The target is the transcriptional regulatory protein YycF from Paracoccus.

Target sequence: MLDILMIEDEPNIAEAVRFILSREGWQVALHGDGLGGIEAIRGAKPRLVILDVMLPHRSGTEILAELRGDHDPSLAATPVLMLTARGQAGLEMPQADAVLAKPFANNDLRAMVRRMLV

Starting nanobody, numbered sequentially rather than by an antibody scheme: QVQLQESGGGLEQPGGSLRLSCATSGVLFSLLSVGWYRQAPGKQRELVATFEGGGKPKYADFVEGRFTISRDNAKNTVYLQMNGLRPEDTAVYYCHAVEELRPPIIYINYWGQGTQVTVSS

Backbone model:
Amino acid sequence: MLDILMIEDEPNIAEAVRFILSREGWQVALHGDGLGGIEAIRGAKPRLVILDVMLPHRSGTEILAELRGDHDPSLAATPVLMLTARGQAGLEMPQADAVLAKPFANNDLRAMVRRMLV
Amino acid sequence: QVQLQESGGGLEQPGGSLRLSCATSGVLFSLLSVGWYRQAPGKQRELVATFEGGGKPKYADFVEGRFTISRDNAKNTVYLQMNGLRPEDTAVYYCHAVEELRPPIIYINYWGQGTQVTVSS
Repeated sequence: MLDILMIEDEPNIAEAVRFILSREGWQVALHGDGLGGIEAIRGAKPRLVILDVMLPHRSGTEILAELRGDHDPSLAATPVLMLTARGQAGLEMPQADAVLAKPFANNDLRAMVRRMLV
Repeated sequence: QVQLQESGGGLEQPGGSLRLSCATSGVLFSLLSVGWYRQAPGKQRELVATFEGGGKPKYADFVEGRFTISRDNAKNTVYLQMNGLRPEDTAVYYCHAVEELRPPIIYINYWGQGTQVTVSS
């Protein structure tokens, strides 16, 4: 079972995050575009999605809304950590389980992922 | 562990009233922004009422002055007083809380289990 699917179009950010989280023993896959994001989630059925808001073709917020509307309740309930620009509060993204503003420290990322993977 | 427990739902007649309660535990109440959402069958979950900027009530347009959000800090509880109920208010009502762990960087969303409100037509 895949632990983490990260949807992030900046390859240097995506690879850095994969490196940081893989050192914790988690299996991490990457999807580099908003296009195909929901299909990647459906196919991989990860324990956690890390989802950037700003993606080409389809925003992270659009992918999140589509996920929460999925007819499979277990998939629709998939934990989501949204990555966003500063100034966006959790009240603006209530469908996400947590929000982490960029730029973030590696320790904050690790702590949030550990918390969400229970 | 943070928990949100709703109560107060039920069956009412049009024009009637209900008071929903959301009891919170597992975190300092002062660190939470608590509000109410609802979800009717086949519809997306939508905001009903919340506290803006940590204190000022904010309501969805459809509330039209009929509902009042309030809080009791001694009881760690947030209320939704619903008056003038209409059949369109029929939905599952969810307590929602945002915990600000490391502002302005980290926010966590919590949801209660929901309480059914049914307004007969």

Every structure and effect below comes from computer modelling of the interface, not from measurement.

## Mutant 1

Problem: In the binder, F51 has no steady contact, V98 rests against target G90 and L91, and I108 against target M112 and R115. With F51N, V98T and I108K, does predicted binding go down?

Solution: Yes, it drops sharply, so the starting design remains the parent. The model cannot place this mutant reliably. Putting polar groups at two hydrophobic contacts, including a positive charge near target R115, is a plausible cause, but no swap is tested alone.

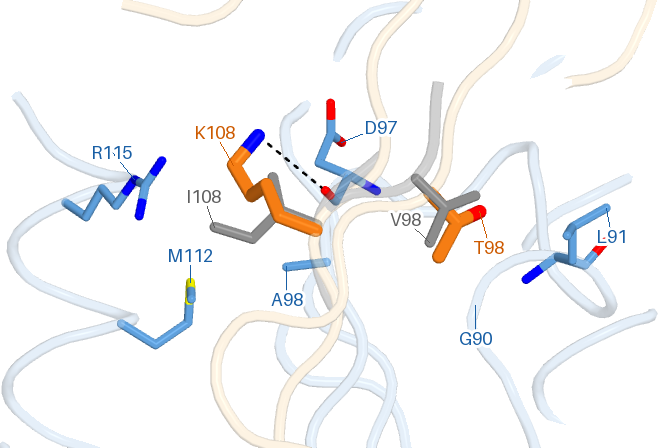
Binder swaps I108K and V98T near target G90, L91, M112 and R115, with old side chains gray, new ones orange and target residues blue. Only one of the repeated predictions is pictured each time, with dashes for its possible hydrogen bonds; the description keeps to bonds found in a majority of the models.

## Mutant 2

Problem: Binder Y107, in CDR3, lies against target A89 and G90 and pairs backbones with target V99. Which is predicted to bind more strongly, Y107I or the parent?

Solution: Neither; they look equivalent, and the parent stays. Isoleucine keeps the backbone hydrogen bonding and touches target A89 and V99, while binder V98 loses target L91. The gains and losses may roughly cancel.

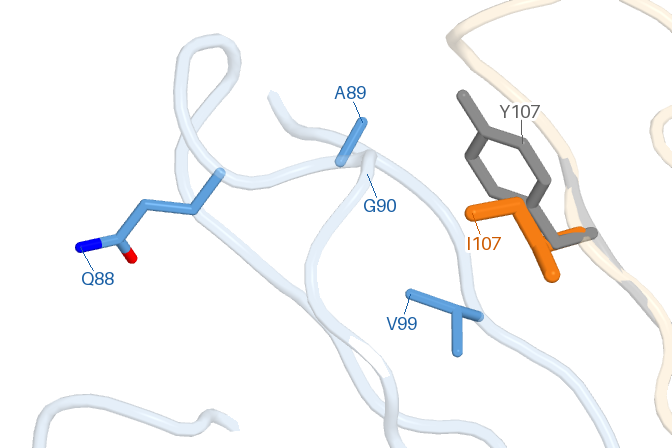
Y107I beside target A89, G90 and V99.

## Mutant 3

Problem: Binder N109, in CDR3, hydrogen-bonds to the backbone of target M93, A96 and D97 and touches target P94. Is N109D likely to make the binder stickier?

Solution: No, it is predicted to be far less sticky and is dropped. No dependable pose emerges. Asparagine's amide can donate hydrogen bonds to backbone carbonyls; aspartate cannot, and probably brings an unwelcome negative charge to this target loop.

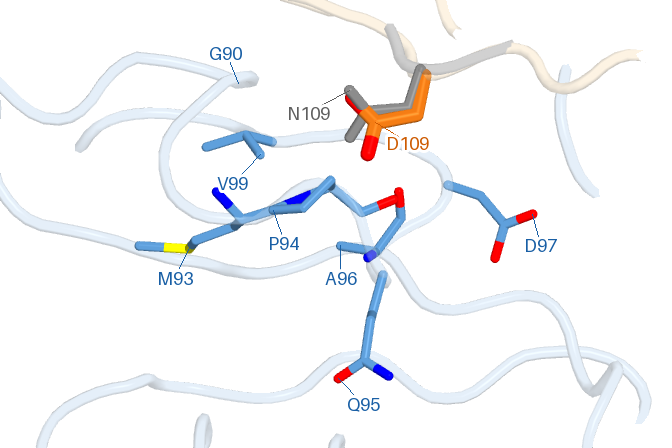
N109D overlaid on the parent's pose, near target M93, P94, A96 and D97.

## Mutant 4

Problem: Binder E99 forms a salt bridge with target R115, I105 pairs backbones with target A101, and I108 contacts target M112 and R115. Would combining E99L, I105L and I108A give a better predicted binder?

Solution: No, a much worse one, so the parent stands. The binding mode becomes uncertain. Removing a charge pair and most of a hydrophobic side chain could both hurt, but their shares cannot be separated.

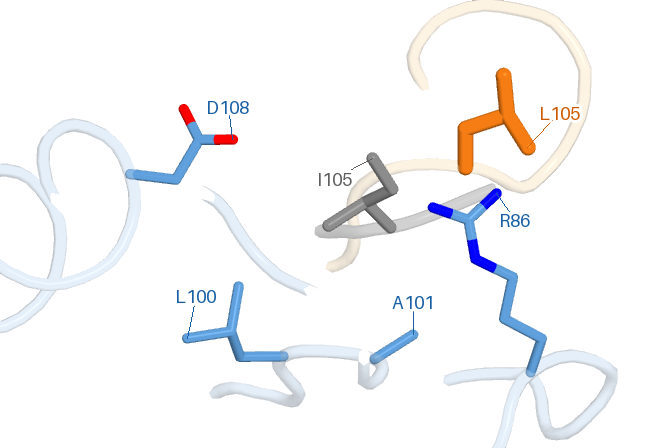
I105L overlaid on the parent's pose, near target L100 and A101.

## Mutant 5

Problem: Binder F29, in CDR1, has no steady contact, I105 pairs with target A101, and Y107 meets target A89, G90 and V99. Would F29S, I105K and Y107F disrupt modelled binding?

Solution: No, they enhance it, and this mutant becomes the parent. Both backbone pairings survive. Binder K105 adds a hydrogen bond to the backbone of target P103, and F107 covers target G87, G90 and V99. Binder L32 gains target L91, S29 makes no steady contact, and the E99 salt bridge is lost. The added bond and a ring lying against small glycines may both help.

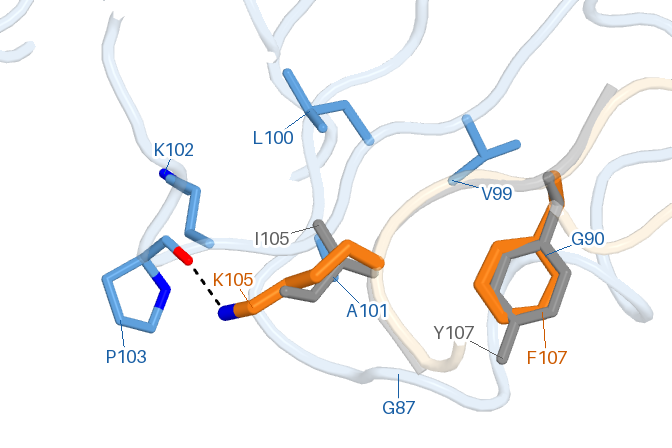
Y107F and I105K with target G87, G90, V99, A101 and P103.

## Mutant 6

Problem: Binder E99 now only grazes target R115, L101 has no steady partner, and F107 covers target G87, G90 and V99. Are E99W, L101I and F107I together a predicted gain or loss?

Solution: Seemingly a large loss, and they are discarded. The complex has no convincing pose. Losing the ring or crowding in a tryptophan could contribute, though the cause is unresolved.

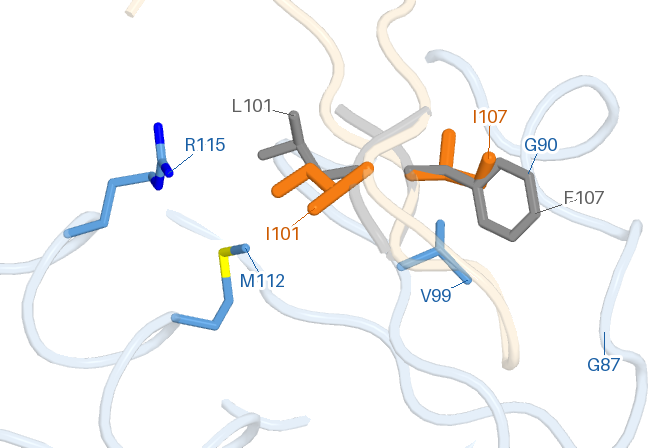
F107I and L101I near target G87, G90, V99, M112 and R115.

## Mutant 7

Problem: Binder P104, in CDR3, brushes target G87 and A101. With P104G, does predicted binding go down?

Solution: No, it goes up, and the swap is kept. Glycine only brushes target A101, so contacts do not explain the gain. A freer backbone may let the neighboring binder residues settle against the target's strand.

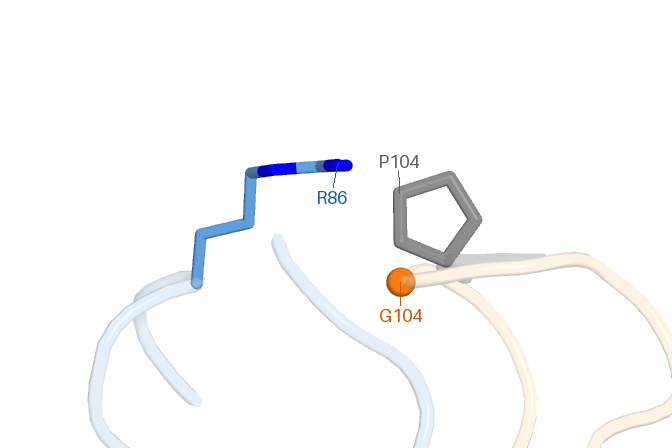
P104G near target R86.

## Mutant 8

Problem: Binder I108 sits against target M112 and R115. How does I108V rank against the parent in predicted binding?

Solution: The mutant appears stronger and becomes the parent. Valine only lightly touches target D97, A98, M112 and R115, and binder F107 loses a contact with target A89. Extra packing is not the explanation; a slightly smaller branched side chain may simply fit more comfortably.

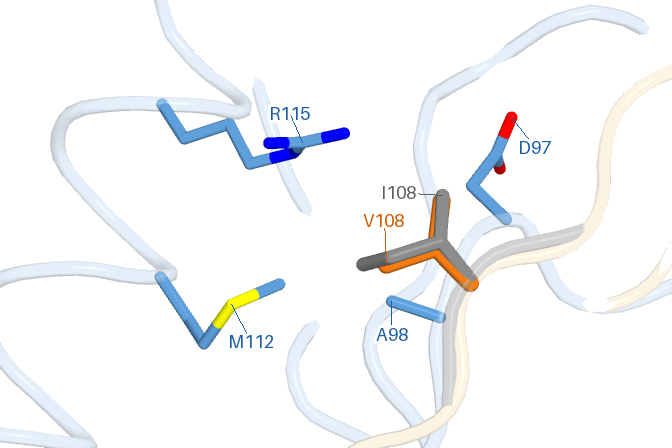
I108V among target D97, A98, M112 and R115.

## Mutant 9

Problem: Binder E52, in CDR2, just reaches target L91. Is E52G likely to make the binder stickier?

Solution: No, predicted binding is about unchanged, and the parent stays. Glycine has no steady contact, suggesting that the glutamate's light touch contributes little.

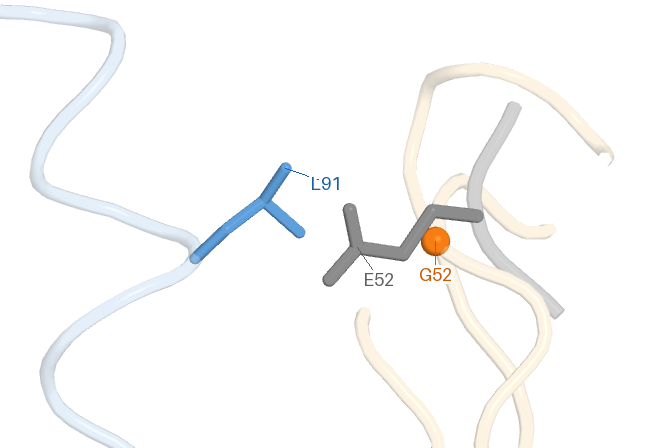
E52G near target L91.

## Mutant 10

Problem: Binder F107 lies against target G90 and V99 and pairs backbones with the latter. Would F107I give a better predicted binder?

Solution: No, a worse one, so phenylalanine stays. Isoleucine keeps the backbone pairing and the contact with target G90 but stops packing against V99. Since isoleucine matched tyrosine in an earlier parent, the advantage seems specific to phenylalanine in this setting rather than to any aromatic ring.

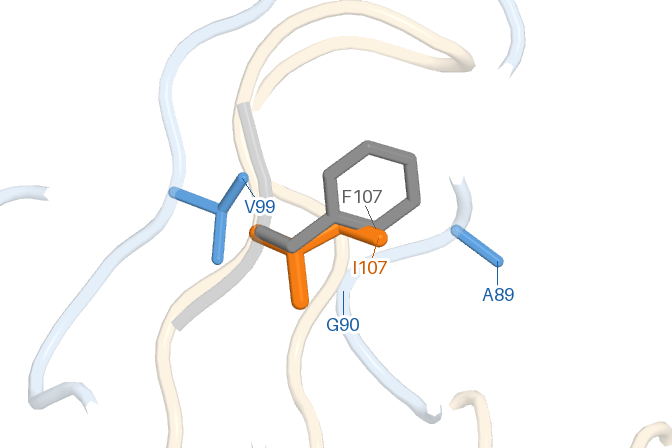
F107I beside target A89, G90 and V99.

## Mutant 11

Problem: Binder S33, in CDR1, grazes target L91, G104 grazes target A101, and Y110 hydrogen-bonds to target R115. Would S33Q, G104L and Y110V disrupt modelled binding?

Solution: Yes, severely, and none is kept. The model finds no reliable placement. Valine cannot make tyrosine's side-chain hydrogen bond, and leucine may restrict the loop, but either explanation is tentative.

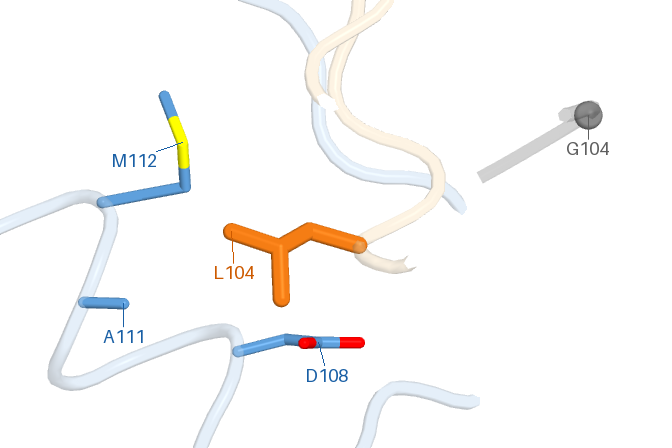
G104L overlaid on the parent's pose, near target D108, A111 and M112.

## Mutant 12

Problem: Binder L101 skims target M112 and R115, R102 touches and forms a salt bridge with target D108, and Y110 bonds to target R115. Do L101E, R102Y and Y110N make a predicted gain or loss?

Solution: Seemingly a heavy loss, leaving the parent in place. Binder E101 gains a salt bridge with target R115, but Y102 touches target D108 without a charge pair, and N110 has no steady partner. Elsewhere, binder Q1 loses target R115, I106 loses target D108, and W111 loses its hydrogen bond to target P94. The new bridge apparently cannot offset these losses.

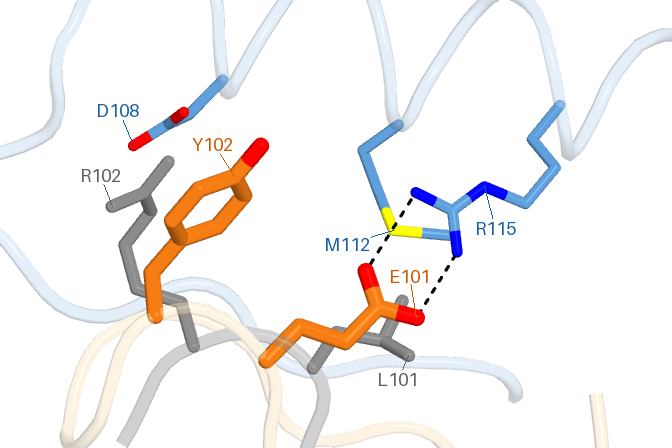
R102Y and L101E with target D108, M112 and R115.

## Mutant 13

Problem: In the current parent, binder N109 still bonds to the backbone of target M93, A96 and D97 and touches P94. With N109D, does predicted binding go down?

Solution: Yes, steeply, and asparagine stays. The pose is again uncertain, suggesting that gains elsewhere do not replace the amide's hydrogen bonds.

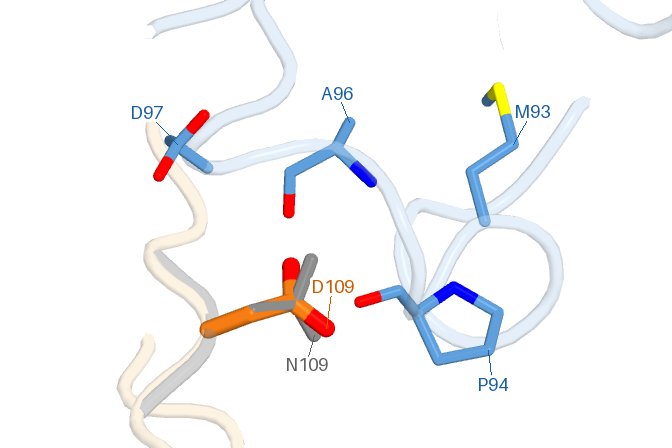
N109D overlaid on the parent's pose, beside target M93, P94, A96 and D97.

## Mutant 14

Problem: Binder L101, in CDR3, makes light contact with target M112 and R115. Which is predicted to bind more strongly, L101F or the parent?

Solution: The parent, which is retained. Phenylalanine presses against target M112, so lost packing is not the obvious cause. The larger, stiffer side chain may sit awkwardly against this helix.

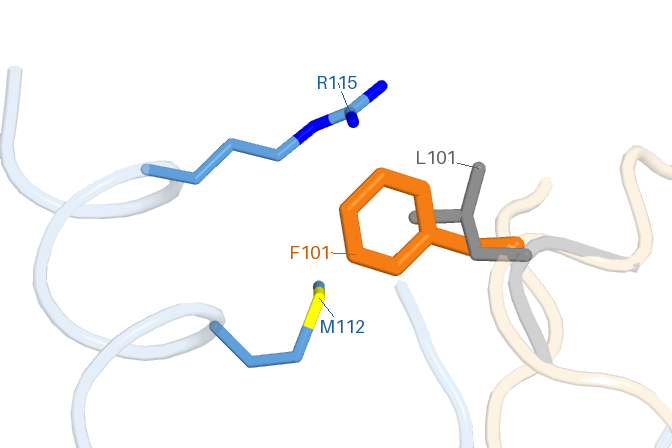
L101F against target M112 and R115.

## Mutant 15

Problem: Binder L32 contacts target L91, G53 in CDR2 has no steady partner, and R102 touches and pairs charges with target D108. Are L32A, G53P and R102K likely to make the binder stickier?

Solution: Yes, the model expects a stickier binder, which becomes the parent. Binder P53 now rests on target L91, while A32 only grazes it. Binder K102 keeps the salt bridge, and Q1 loses target R115. Proline may take over the hydrophobic contact and stiffen CDR2, though credit belongs to the set.

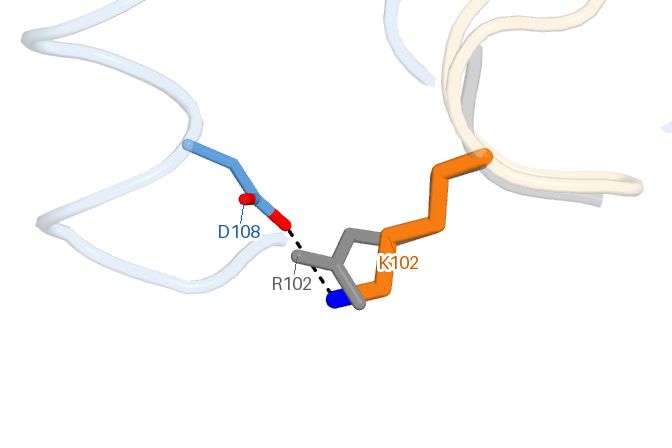
R102K beside target D108.

## Mutant 16

Problem: Binder A32 grazes target L91, V98 packs against it, and F107 spans target G87, G90, L91 and V99. Would A32L, V98A and F107V give a better predicted binder?

Solution: No, a worse one, and the parent stands. Binder L32 and A98 hardly reach target L91, and V107 packs only against target G90, though its backbone pairing holds. Binder Q1 regains target R115. Thinner hydrophobic coverage is the likely cost.

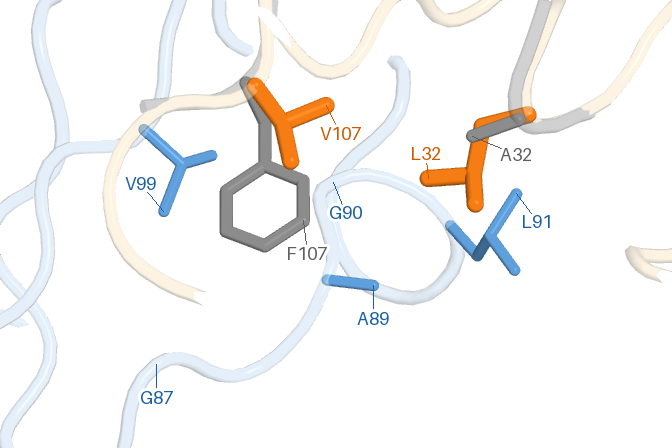
F107V and A32L near target G87, G90, L91 and V99.

## Mutant 17

Problem: Binder N109 retains its contacts with target M93, P94, A96 and D97. Would N109D disrupt modelled binding in this parent?

Solution: Yes, badly, and it is set aside. Once more no trustworthy pose appears, consistent with this loop needing a neutral hydrogen-bond donor.

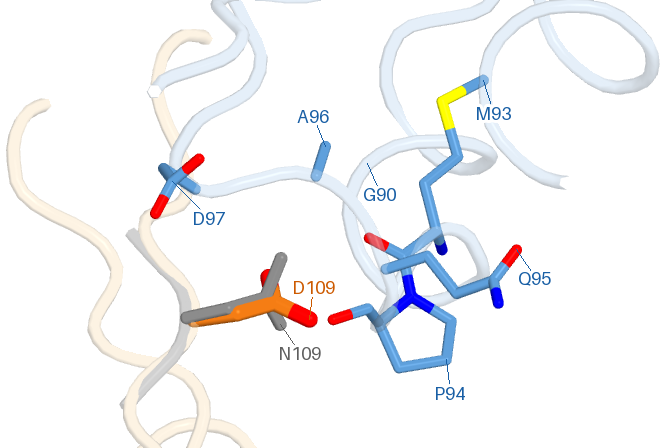
N109D overlaid on the parent's pose, near target G90, M93, P94, A96 and D97.

## Mutant 18

Problem: Binder P53 rests on target L91. Is P53W a predicted gain or loss?

Solution: Seemingly a wash, so proline stays. Tryptophan also contacts target L91, and binder E52 joins it. The site appears to tolerate bulk without rewarding it, and proline's rigidity seems dispensable.

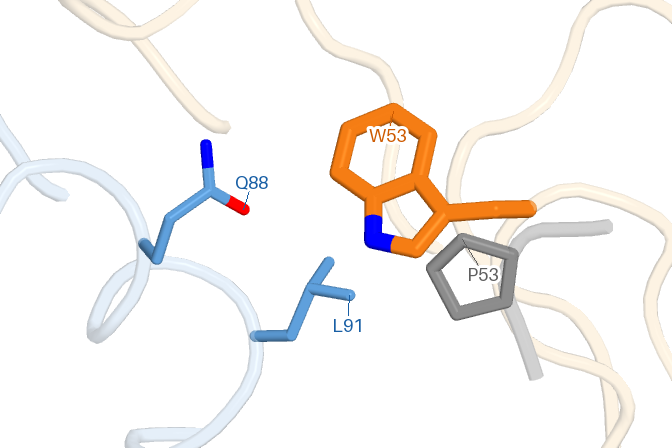
P53W beside target Q88 and L91.

## Mutant 19

Problem: Binder G104 brushes target G87 and A101, I106 contacts target L100, D108 and M112, and N109 bonds to the target loop from M93 to D97. With G104A, I106V and N109E, does predicted binding go down?

Solution: Yes, it falls a long way, and the parent is kept. No credible pose remains. Glutamate, like aspartate, is acidic and lacks the amide donor, making it a likely contributor, but the other swaps may also matter.

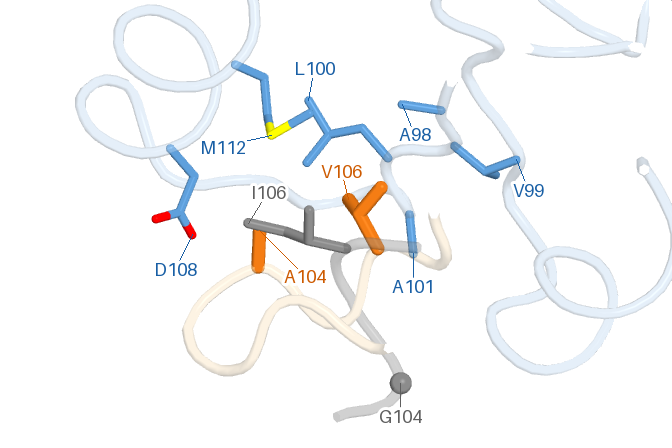
I106V and G104A overlaid on the parent's pose, near target L100, A101, D108 and M112.

## The final design and what the target favors

The best design is mutant 15, which carries F29S, L32A, G53P, R102K, P104G, I105K, Y107F and I108V. It is predicted to bind far better than the start, with a confidently modelled interface.

Final sequence: QVQLQESGGGLEQPGGSLRLSCATSGVLSSLASVGWYRQAPGKQRELVATFEPGGKPKYADFVEGRFTISRDNAKNTVYLQMNGLRPEDTAVYYCHAVEELKPGKIFVNYWGQGTQVTVSS

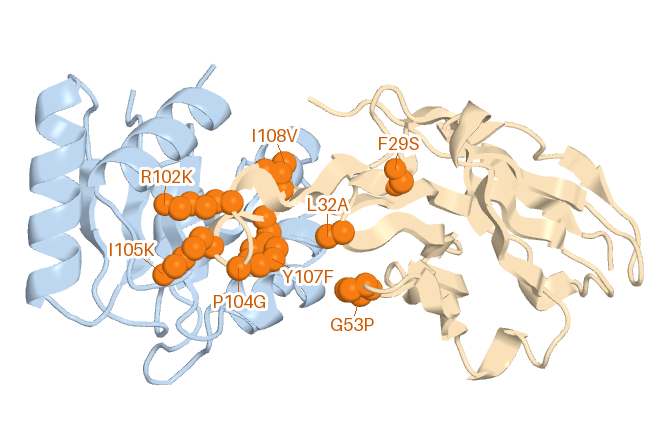
The final complex, with the target pale blue, the binder pale orange and side chains that differ from the start as orange spheres.

The predictions favor a CDR3 whose positions 105, 107 and 109 pair backbones with target A101, V99 and D97. Asparagine at binder 109 is the clearest requirement, bonding to the target loop around P94, a residue that binder Y37, H96 and W111 also contact. Phenylalanine at 107 suits the surface formed by target G87, G90, L91 and V99, with hydrophobic binder residues at 53 and 98 also covering L91.

Along the target's helix from D108 to R115, the best models use a positive charge at binder 102, isoleucine at 106, leucine at 101 and tyrosine at 110, though several of these preferences rest on combined swaps. Glycine at 104 and valine at 108 each help on their own, while lysine at 105 arrives as part of a beneficial set.

Above all, the predictions disfavor an acid at binder 109. They also count against phenylalanine at 101 and isoleucine or valine in place of F107. Lysine or alanine at 108, larger residues at 104 and loss of Y110 appear only in much weaker combinations, so they call for caution without being individually to blame.